The starting design is a 126-residue nanobody set against a CdiI immunity protein domain-containing protein from Xanthomonadaceae, with all three of its CDR loops touching a patch of target helices and loops.

Target sequence: MDHRAAILAKLASFDEPTAPLIDELRSMGWDWTGEPLLVLTAEHFLTVMDRFLSGRLTADQVEEWAENLEQREDVGFASGKEELLDEMLFFLANPSINYGITQESVSRLRQRLLEG

Starting nanobody: QVQLQESGGGLVQAGGSLRLSCAASGNIYKIIIMGWYRQAPGKERELVASINRFELTYYADSVKGRFTISRDNAKNTVYLQMNSLKPEDTAVYYCAASATYLRGISYRSEEAYQYWGQGTQVTVSS

Computed backbone of the complex, before any changes:
């Protein structure tokens, strides 16, 4: 079992403190040249977006989730949605240079994701 | 690669309305963001409004409530409805667009936009 893949899955589900997970990833080295160990799906995004829209996550927490996963060579995106999900991750990881993480912006992203 | 063509400029009395259009053509299937800049004589060019492919919008404070940006994704055309026009809105209006994000560059920066139209004059008389 790939321990790195297990850590990435925990970052994606966002159900536990992330600092220890990041520290573990840092300790494993950086020589990655293969297939993605985690494939982000629409469901990963919808779960986080729904938690935000219901008030169970703050904007800062959504940004943290996205920052932990963005620009990683060991993270890929579901087939057929690669560009869409990569763009959404970028927006959520970089709200200050984009349209922010707000009820309106997350609702728009969620709608686009459900349309397909 | 991508060409932008503005239309709809002209002369209008203060309090009047104009609708600008910007049609994108060429290799356009990846247009991520489109917007309108304006430049009055002797001033720096400023972002007036923008809209991305998720229809999230930005407006400069000076036009908020008076101008509305909208996008027809099927035609790759962006519109700027300008109501309650003031002489201070007199400027050359430029359409701008990008097919790519420059990481670390704000969508509000001119550097974020790859493609620019030639501009259309809007003149608001007293």
């Amino acid at each position: 079992m790939d321990h790195r893949a297990a850590i990435l899955a925990k970052l994606a589900s966002f159900d536990e403190p992330t600092a220890p997970l990041i520290d573990e990833l840092r300790s494993m080295g950086w020589d990655w040249t293969g297939e993605p160990l985690l494939v982000l799906t629409a469901e990963h995004f919808l779960t986080v977006m729904d938690r935000f829209l219901s008030g169970r996550l703050t904007a800062d927490q959504v940004e943290e989730w996205a920052e932990n996963l963005e620009q990683r060579e060991d993270v890929g995106f579901a087939s057929g949605k690669e560009e869409l999900l990569d763009e959404m991750l970028f927006f959520l990881a970089n709200p200050s240079i984009n349209y922010g993480i707000t009820q309106e912006s997350v609702s728009r992203l969620r709608q686009r994701l459900l349309e397909g | 690669q991508v060409q932008l063509q503005e239309s709809g400029g002209g002369l209008v009395q203060a309090g009047g309305s104009l609708r600008l259009s910007c049609a994108a053509s060429g290799n356009i299937y990846k247009i991520i963001i489109m917007g309108w800049y304006r430049q009055a004589p002797g001033k720096e060019r400023e972002l007036v409004a923008s809209i991305n492919r998720f229809e999230l919008t930005y407006y400069a404070d000076s036009v908020k409530g008076r101008f509305t940006i909208s996008r027809d994704n099927a035609k790759n055309t962006v519109y700027l409805q300008m109501n309650s026009l003031k002489p201070e809105d007199t400027a050359v209006y430029y359409c701008a667009a990008s097919a790519t994000y420059l990481r670390g560059i704000s969508y509000r920066s001119e550097e974020a936009y790859q493609y620019w139209g030639q501009g259309t004059q809007v003149t608001v008389s007293s």

Residues are numbered sequentially along each chain, not by an antibody scheme. Every structure and outcome here reflects a computer prediction rather than a laboratory measurement.

In CDR2, the binder's F54 lies among target L84, E87, M88, F91, L109 and R112. Binder I33, S50, N52, L56 and Y107 gather around target Y99, while binder Y101 rests on target E87, F90 and F91. Salt bridges join binder K30, R53 and R103 to the target's acidic E83, E87, E70 and D86, and binder E55 to target R108. This is the first working design, and each round makes its swaps on the working design of the moment.

Q: Binder Y107, in CDR3, lies against target I97, N98 and Y99, with a hydrogen bond between its backbone and that of I97. Is Y107→F predicted to make a stronger or weaker binder?

A: Neither; it is about on par, and the working design stays. F107 keeps the backbone bond and still meets N98 and Y99, though it no longer packs against I97. The hydroxyl appears to add little.

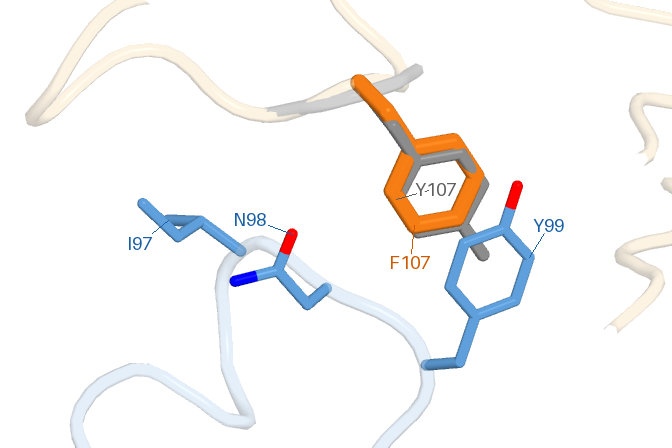
Y107→F beside target I97, N98 and Y99, with the old side chain gray, the new one orange and the target's residues blue. Throughout, dashed lines are the polar contacts of just the one model drawn; the text goes by what most predictions agree on, which may be fewer bonds.

Q: Binder Y101, in CDR3, hydrogen-bonds to target E87 and rests on E87, F90 and F91. Does Y101→R tighten or loosen the modelled complex?

A: It tightens the modelled complex, and the swap enters the working design. R101 keeps contact with F90 and forms salt bridges with target D86 and E87. Arginine probably suits this helix because its long stem can lie on the aromatic ring while its charged tip reaches the acids. Elsewhere, binder I32 gains contact with F90, and binder I51 and R103 gain hydrogen bonds to target Y99 and Q71. The binder's K30 and R103 lose their bridges to E83 and D86, and its F54 leaves L84.

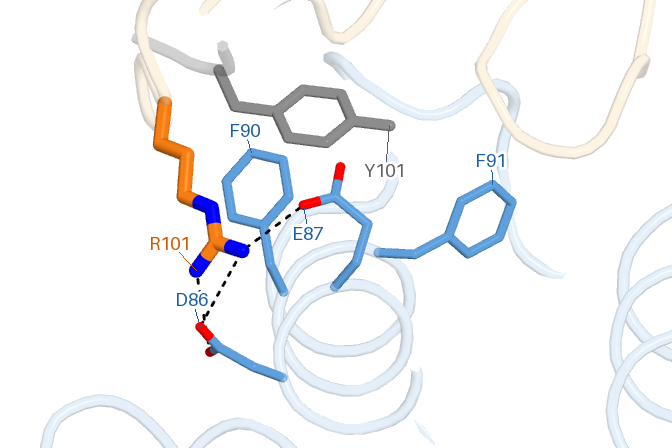
Y101→R with target D86, E87, F90 and F91.

Q: Binder G104, in CDR3, only grazes target S96. How does G104→N alter the predicted interaction?

A: It is greatly diminished, and the swap is dropped. The variant cannot be placed reliably on the target, so no contacts explain the loss. The loop may need a bend that glycine makes easily.

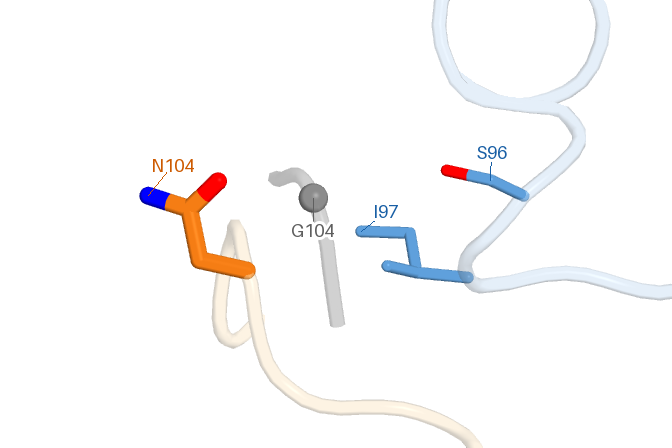
G104→N with target S96 and I97.

Q: Binder I33, in CDR1, sits against target I97 and Y99. Up, down or flat: where does I33→W send predicted binding?

A: Down, by a lot, so I33 stays. No dependable arrangement emerges, perhaps because tryptophan is too bulky for the space beside this target loop.

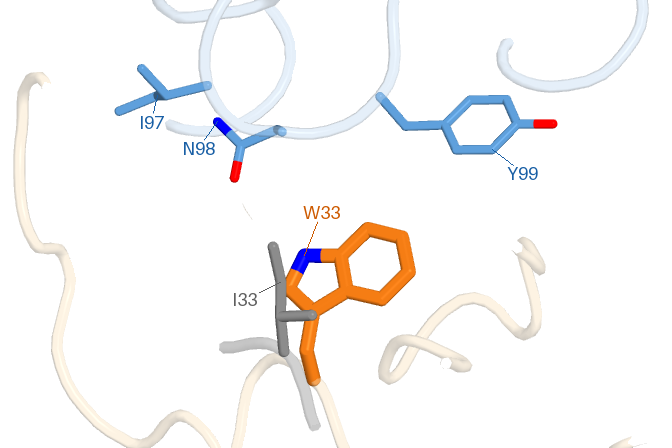
I33→W with target I97, N98 and Y99.

Q: In CDR1, binder I32 touches target F90, and I33 touches target I97 and Y99. How would binding be expected to shift with I32→Y + I33→L?

A: It would likely weaken sharply, and neither swap is kept. The predicted placement is uncertain. A larger residue at 32 or different branching at 33 could spoil the fit, but this round cannot separate them.

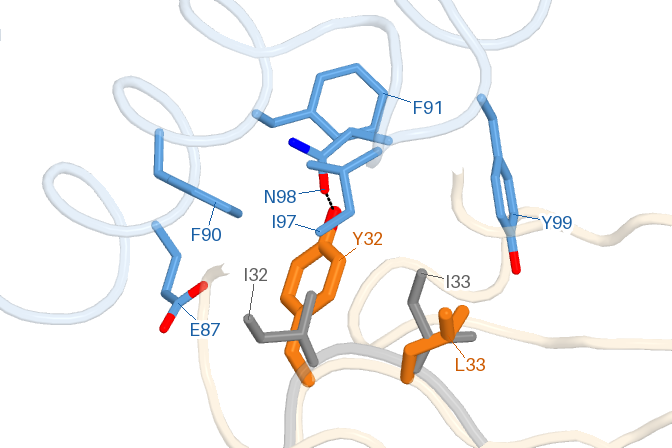
I32→Y + I33→L with target E87, F90, F91, I97, N98 and Y99.

Q: In CDR3, binder L102 brushes target F90 and I97, while Y107 rests on target I97 and Y99 and now pairs its backbone with target S96. Is L102→R + Y107→F a stronger or weaker predicted binder?

A: Weaker, so the pair is set aside. R102 only skims I97, and F107 bonds to the I97 backbone while touching target N98 and Y99. Despite some gains elsewhere, binder I33 and I51 lose their hold on Y99, and binder I32 leaves F90. Arginine in these nonpolar surroundings is the likelier cause, since Y107→F alone is neutral, albeit on the starting design.

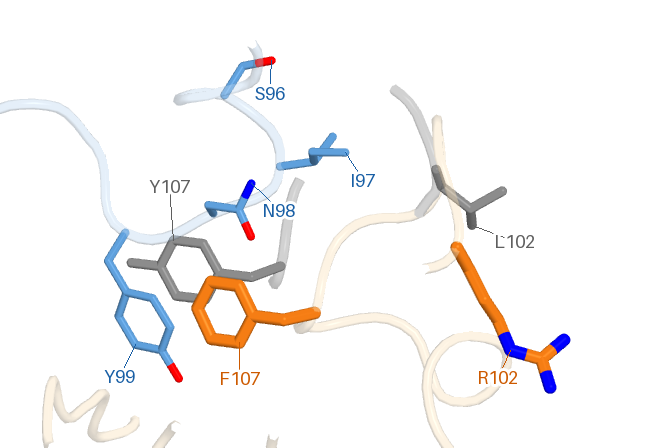
L102→R + Y107→F with target S96, I97, N98 and Y99.

Q: Binder L102 has only glancing contact with target F90 and I97. In the computation, does L102→S tighten or loosen the complex?

A: It loosens the computed complex severely, and leucine remains. With no trustworthy structure, contacts offer no explanation. Leucine may support the shape of CDR3 in a way that small, polar serine cannot.

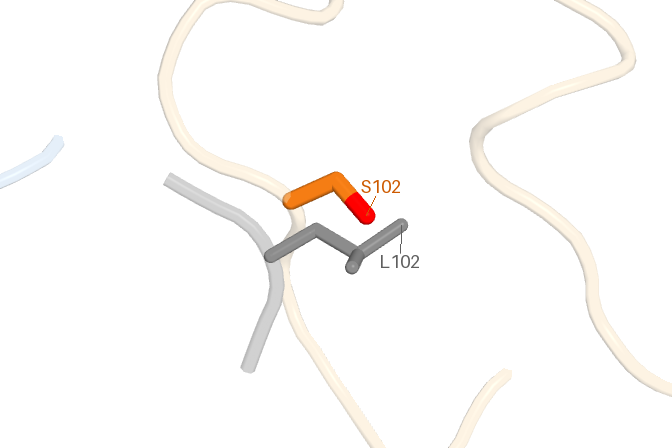
L102→S, with the variant laid onto the earlier design's pose and no target residue near enough to draw.

Q: Binder L56, in CDR2, nestles among target F91, Y99, S105 and R108. What does L56→F do to the modelled interaction?

A: It diminishes it greatly, so L56 is retained. The nanobody finds no convincing position. Both side chains are hydrophobic, which suggests that the trouble is the ring's size or flat shape.

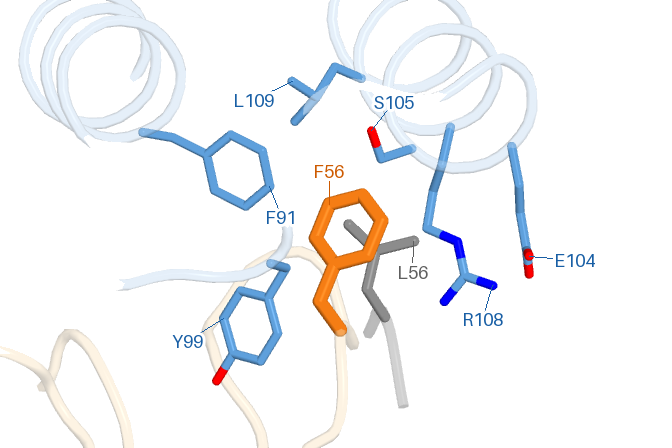
L56→F with target F91, Y99, E104, S105, R108 and L109.

Q: Binder A112, in CDR3, scarcely reaches target I97. Is predicted binding up, down or flat with A112→L?

A: Flat, and alanine stays. L112 also makes only marginal contact with I97, so the extra bulk seems to find little use. Binder L56 loses target F91 and binder R103 loses target Q71, at no evident cost.

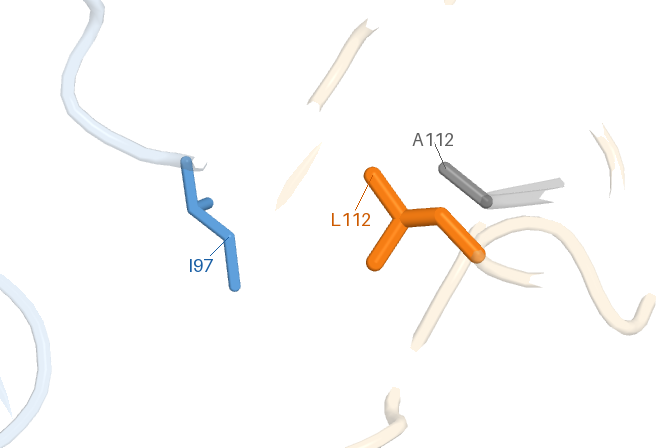
A112→L with target I97.

Q: Binder T57, in CDR2, grazes target Y99, while binder Y107 meets target S96, I97 and Y99. How would predicted binding shift with T57→V + Y107→H?

A: It would probably weaken a great deal, and both swaps are discarded. No reliable complex is available to inspect. Losing threonine's hydroxyl, putting a smaller and more polar ring at 107, or both could be responsible.

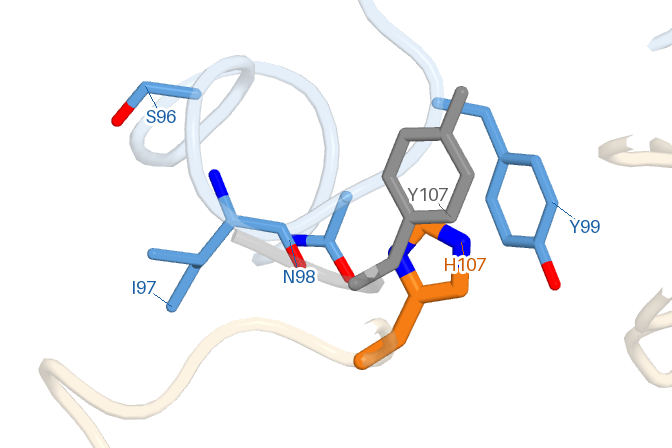
Y107→H with target S96, I97, N98 and Y99.

Q: Binder Y29, in CDR1, makes faint contact with target E83. Is the Y29→F variant expected to bind more strongly or more weakly?

A: Far more weakly in the prediction, so tyrosine stays. The variant has no well-defined placement, and the faint original contact does not explain why. The hydroxyl might help organize the binder's own loops.

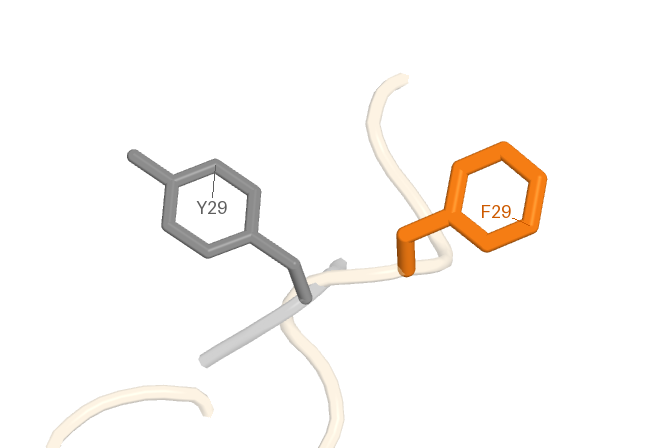
Y29→F, with no target residue close enough to draw.

Q: Binder N52, in CDR2, leans on target Y99. Does N52→S tighten or loosen the computed complex?

A: It loosens the computed complex markedly, and N52 is kept. The binding position becomes uncertain. Serine may be too short to support Y99 or to replace the amide's role in shaping CDR2.

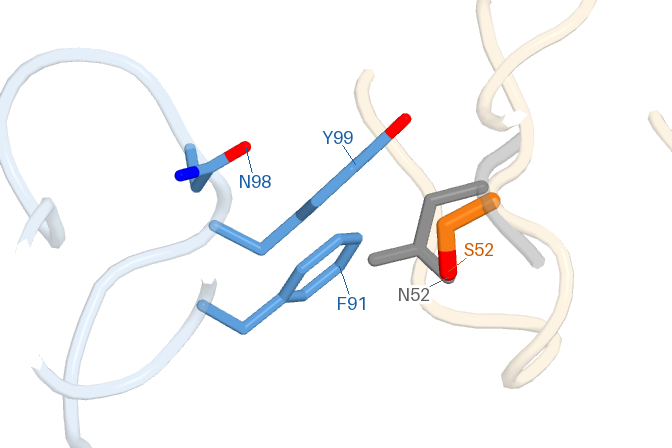
N52→S with target F91, N98 and Y99.

Q: Binder I32, in CDR1, touches target F90. Binder R53, in CDR2, lies along target E87 and now bridges to target E83. How does I32→Y + R53→S alter the predicted interaction?

A: It is greatly enhanced, and both swaps join R101 in the working design. Y32 settles against E87, S53 hydrogen-bonds to it, and binder K30 takes over the E87 salt bridge from R101. R101 now packs against target D86, and binder L56 reaches target E104. A short residue at 53 may make room for tyrosine and let the loops close around E87, though neither swap can be credited alone. The result also casts suspicion on I33→L in the earlier pairing with I32→Y.

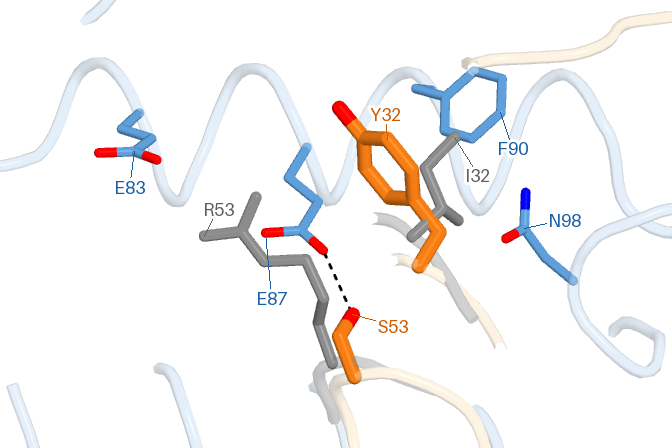
I32→Y + R53→S with target E83, E87, F90 and N98.

Q: Binder F54, in CDR2, sits among target E87, M88, F91, L109 and R112, and its backbone hydrogen-bonds to target R108. Up, down or flat: how does F54→N affect computed binding?

A: Steeply down, so F54 stays. No credible placement results. A small polar amide presumably cannot fill the largely hydrophobic pocket between these helices.

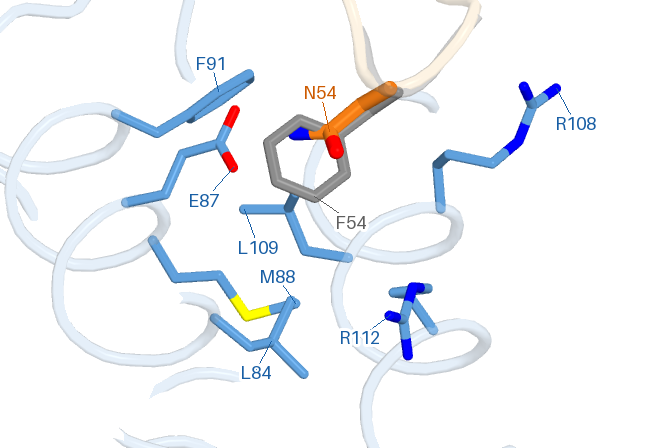
F54→N laid onto the earlier design's pose, with target L84, E87, M88, F91, R108, L109 and R112.

Q: Binder Y107 still rests on target I97 and Y99 and pairs its backbone with target S96. How would predicted binding shift if the present working design took on Y107→F?

A: It would probably not shift, and tyrosine is retained. F107 bonds to the I97 backbone and touches target N98 and Y99. Binder E55 gains a salt bridge to target R108, and binder R101 a hydrogen bond to the target's D86 backbone. Meanwhile, binder I33 and I51 lose their contacts with the Y99 loop, so gains and losses may cancel.

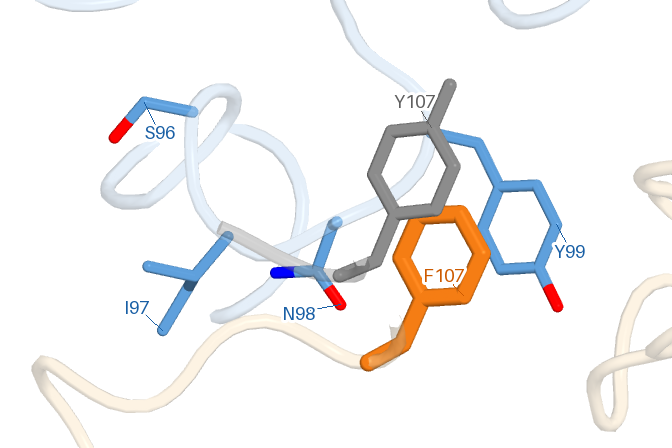
Y107→F with target S96, I97, N98 and Y99.

Q: Binder Y58, in CDR2, skims target Y99, while binder R101 lies on target D86 and F90 and pairs its charge with D86. Is Y58→L + R101→G a stronger or weaker predicted binder?

A: Much weaker, and neither swap is adopted. The complex is too uncertain to read. Glycine removes both the charge and the packing surface at 101, a plausible cause, but the change at 58 may contribute.

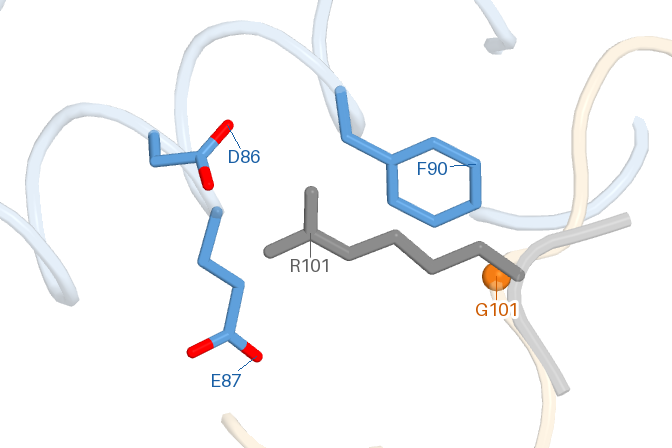
R101→G laid onto the earlier design's pose, with target D86, E87 and F90.

Q: Binder F54 fills the pocket around target M88, F91 and L109, and binder R101 holds target D86 and F90. Does F54→L + R101→P tighten or loosen the modelled complex?

A: It loosens the modelled complex drastically, so the working design stands. No clear binding arrangement remains. Leucine may underfill the pocket, while proline cannot form the salt bridge and may distort CDR3; their shares are unknown.

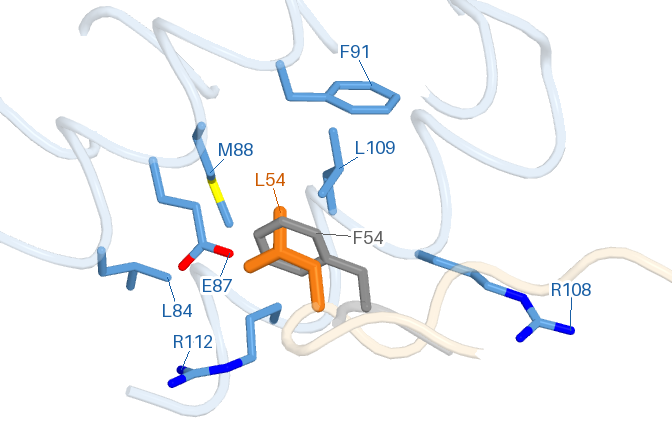
F54→L with target L84, E87, M88, F91, R108, L109 and R112.

Q: Binder R101 engages target D86 and F90, and its neighbor L102 lightly touches target F90, N94 and I97. What does R101→I + L102→F do to the predicted interaction?

A: It diminishes it, and the pair is not kept. I101 lies against target E87 and F90, while F102 has no consistent target contact. Binder R103 picks up a bridge to D86 and binder S106 and Y107 gain contacts with I97, but binder I33 and I51 let go of the Y99 loop. The lost charge, a loop reshaped by phenylalanine, or both may account for the decline.

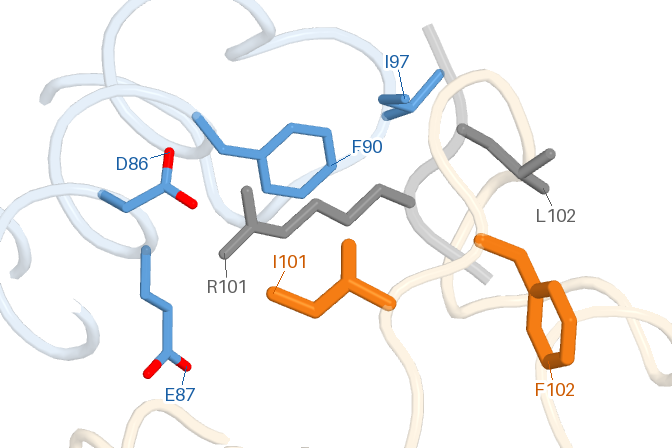
R101→I + L102→F with target D86, E87, F90 and I97.

The best design overall carries I32→Y + R53→S + Y101→R. It is predicted to bind far better than the start, with moderate confidence in the modelled interface.

Final nanobody: QVQLQESGGGLVQAGGSLRLSCAASGNIYKIYIMGWYRQAPGKERELVASINSFELTYYADSVKGRFTISRDNAKNTVYLQMNSLKPEDTAVYYCAASATRLRGISYRSEEAYQYWGQGTQVTVSS

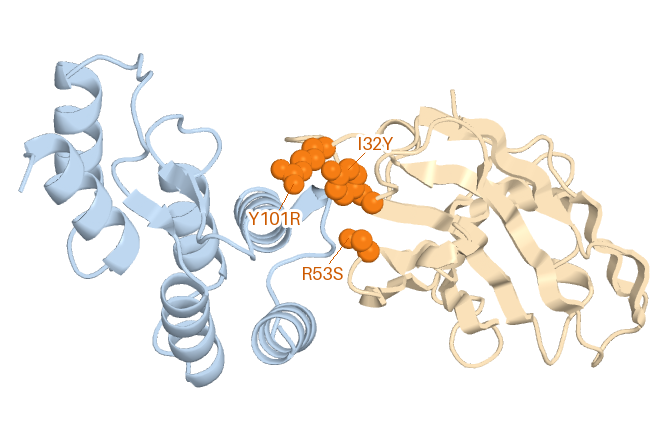
The whole final complex, with the target pale blue, the binder pale orange and the side chains that differ from the start as orange spheres.

Against this target, the predictions favor positive charges and hydrogen-bond donors facing the acids. Arginine at binder 101 serves target D86 and F90, and binder R103 reaches target E70. Target E87 is best met by a combination of lysine at 30, tyrosine at 32 and a small serine at 53.

They also favor closely fitted packing: phenylalanine at binder 54 between the helices, leucine at 56, and isoleucine at 33 with asparagine at 52 beside target Y99. Binder 107 holds the target loop partly through its backbone and accepts tyrosine or phenylalanine.

The predictions argue against larger aromatic rings at binder 33 or 56, small polar residues at 54 or 102, and shortening 52. Pairs of swaps that remove R101 also fare poorly. Light contact does not mark a position as free to change: binder 112 tolerates leucine, but the predictions favor leaving Y29, L102 and G104 as they are.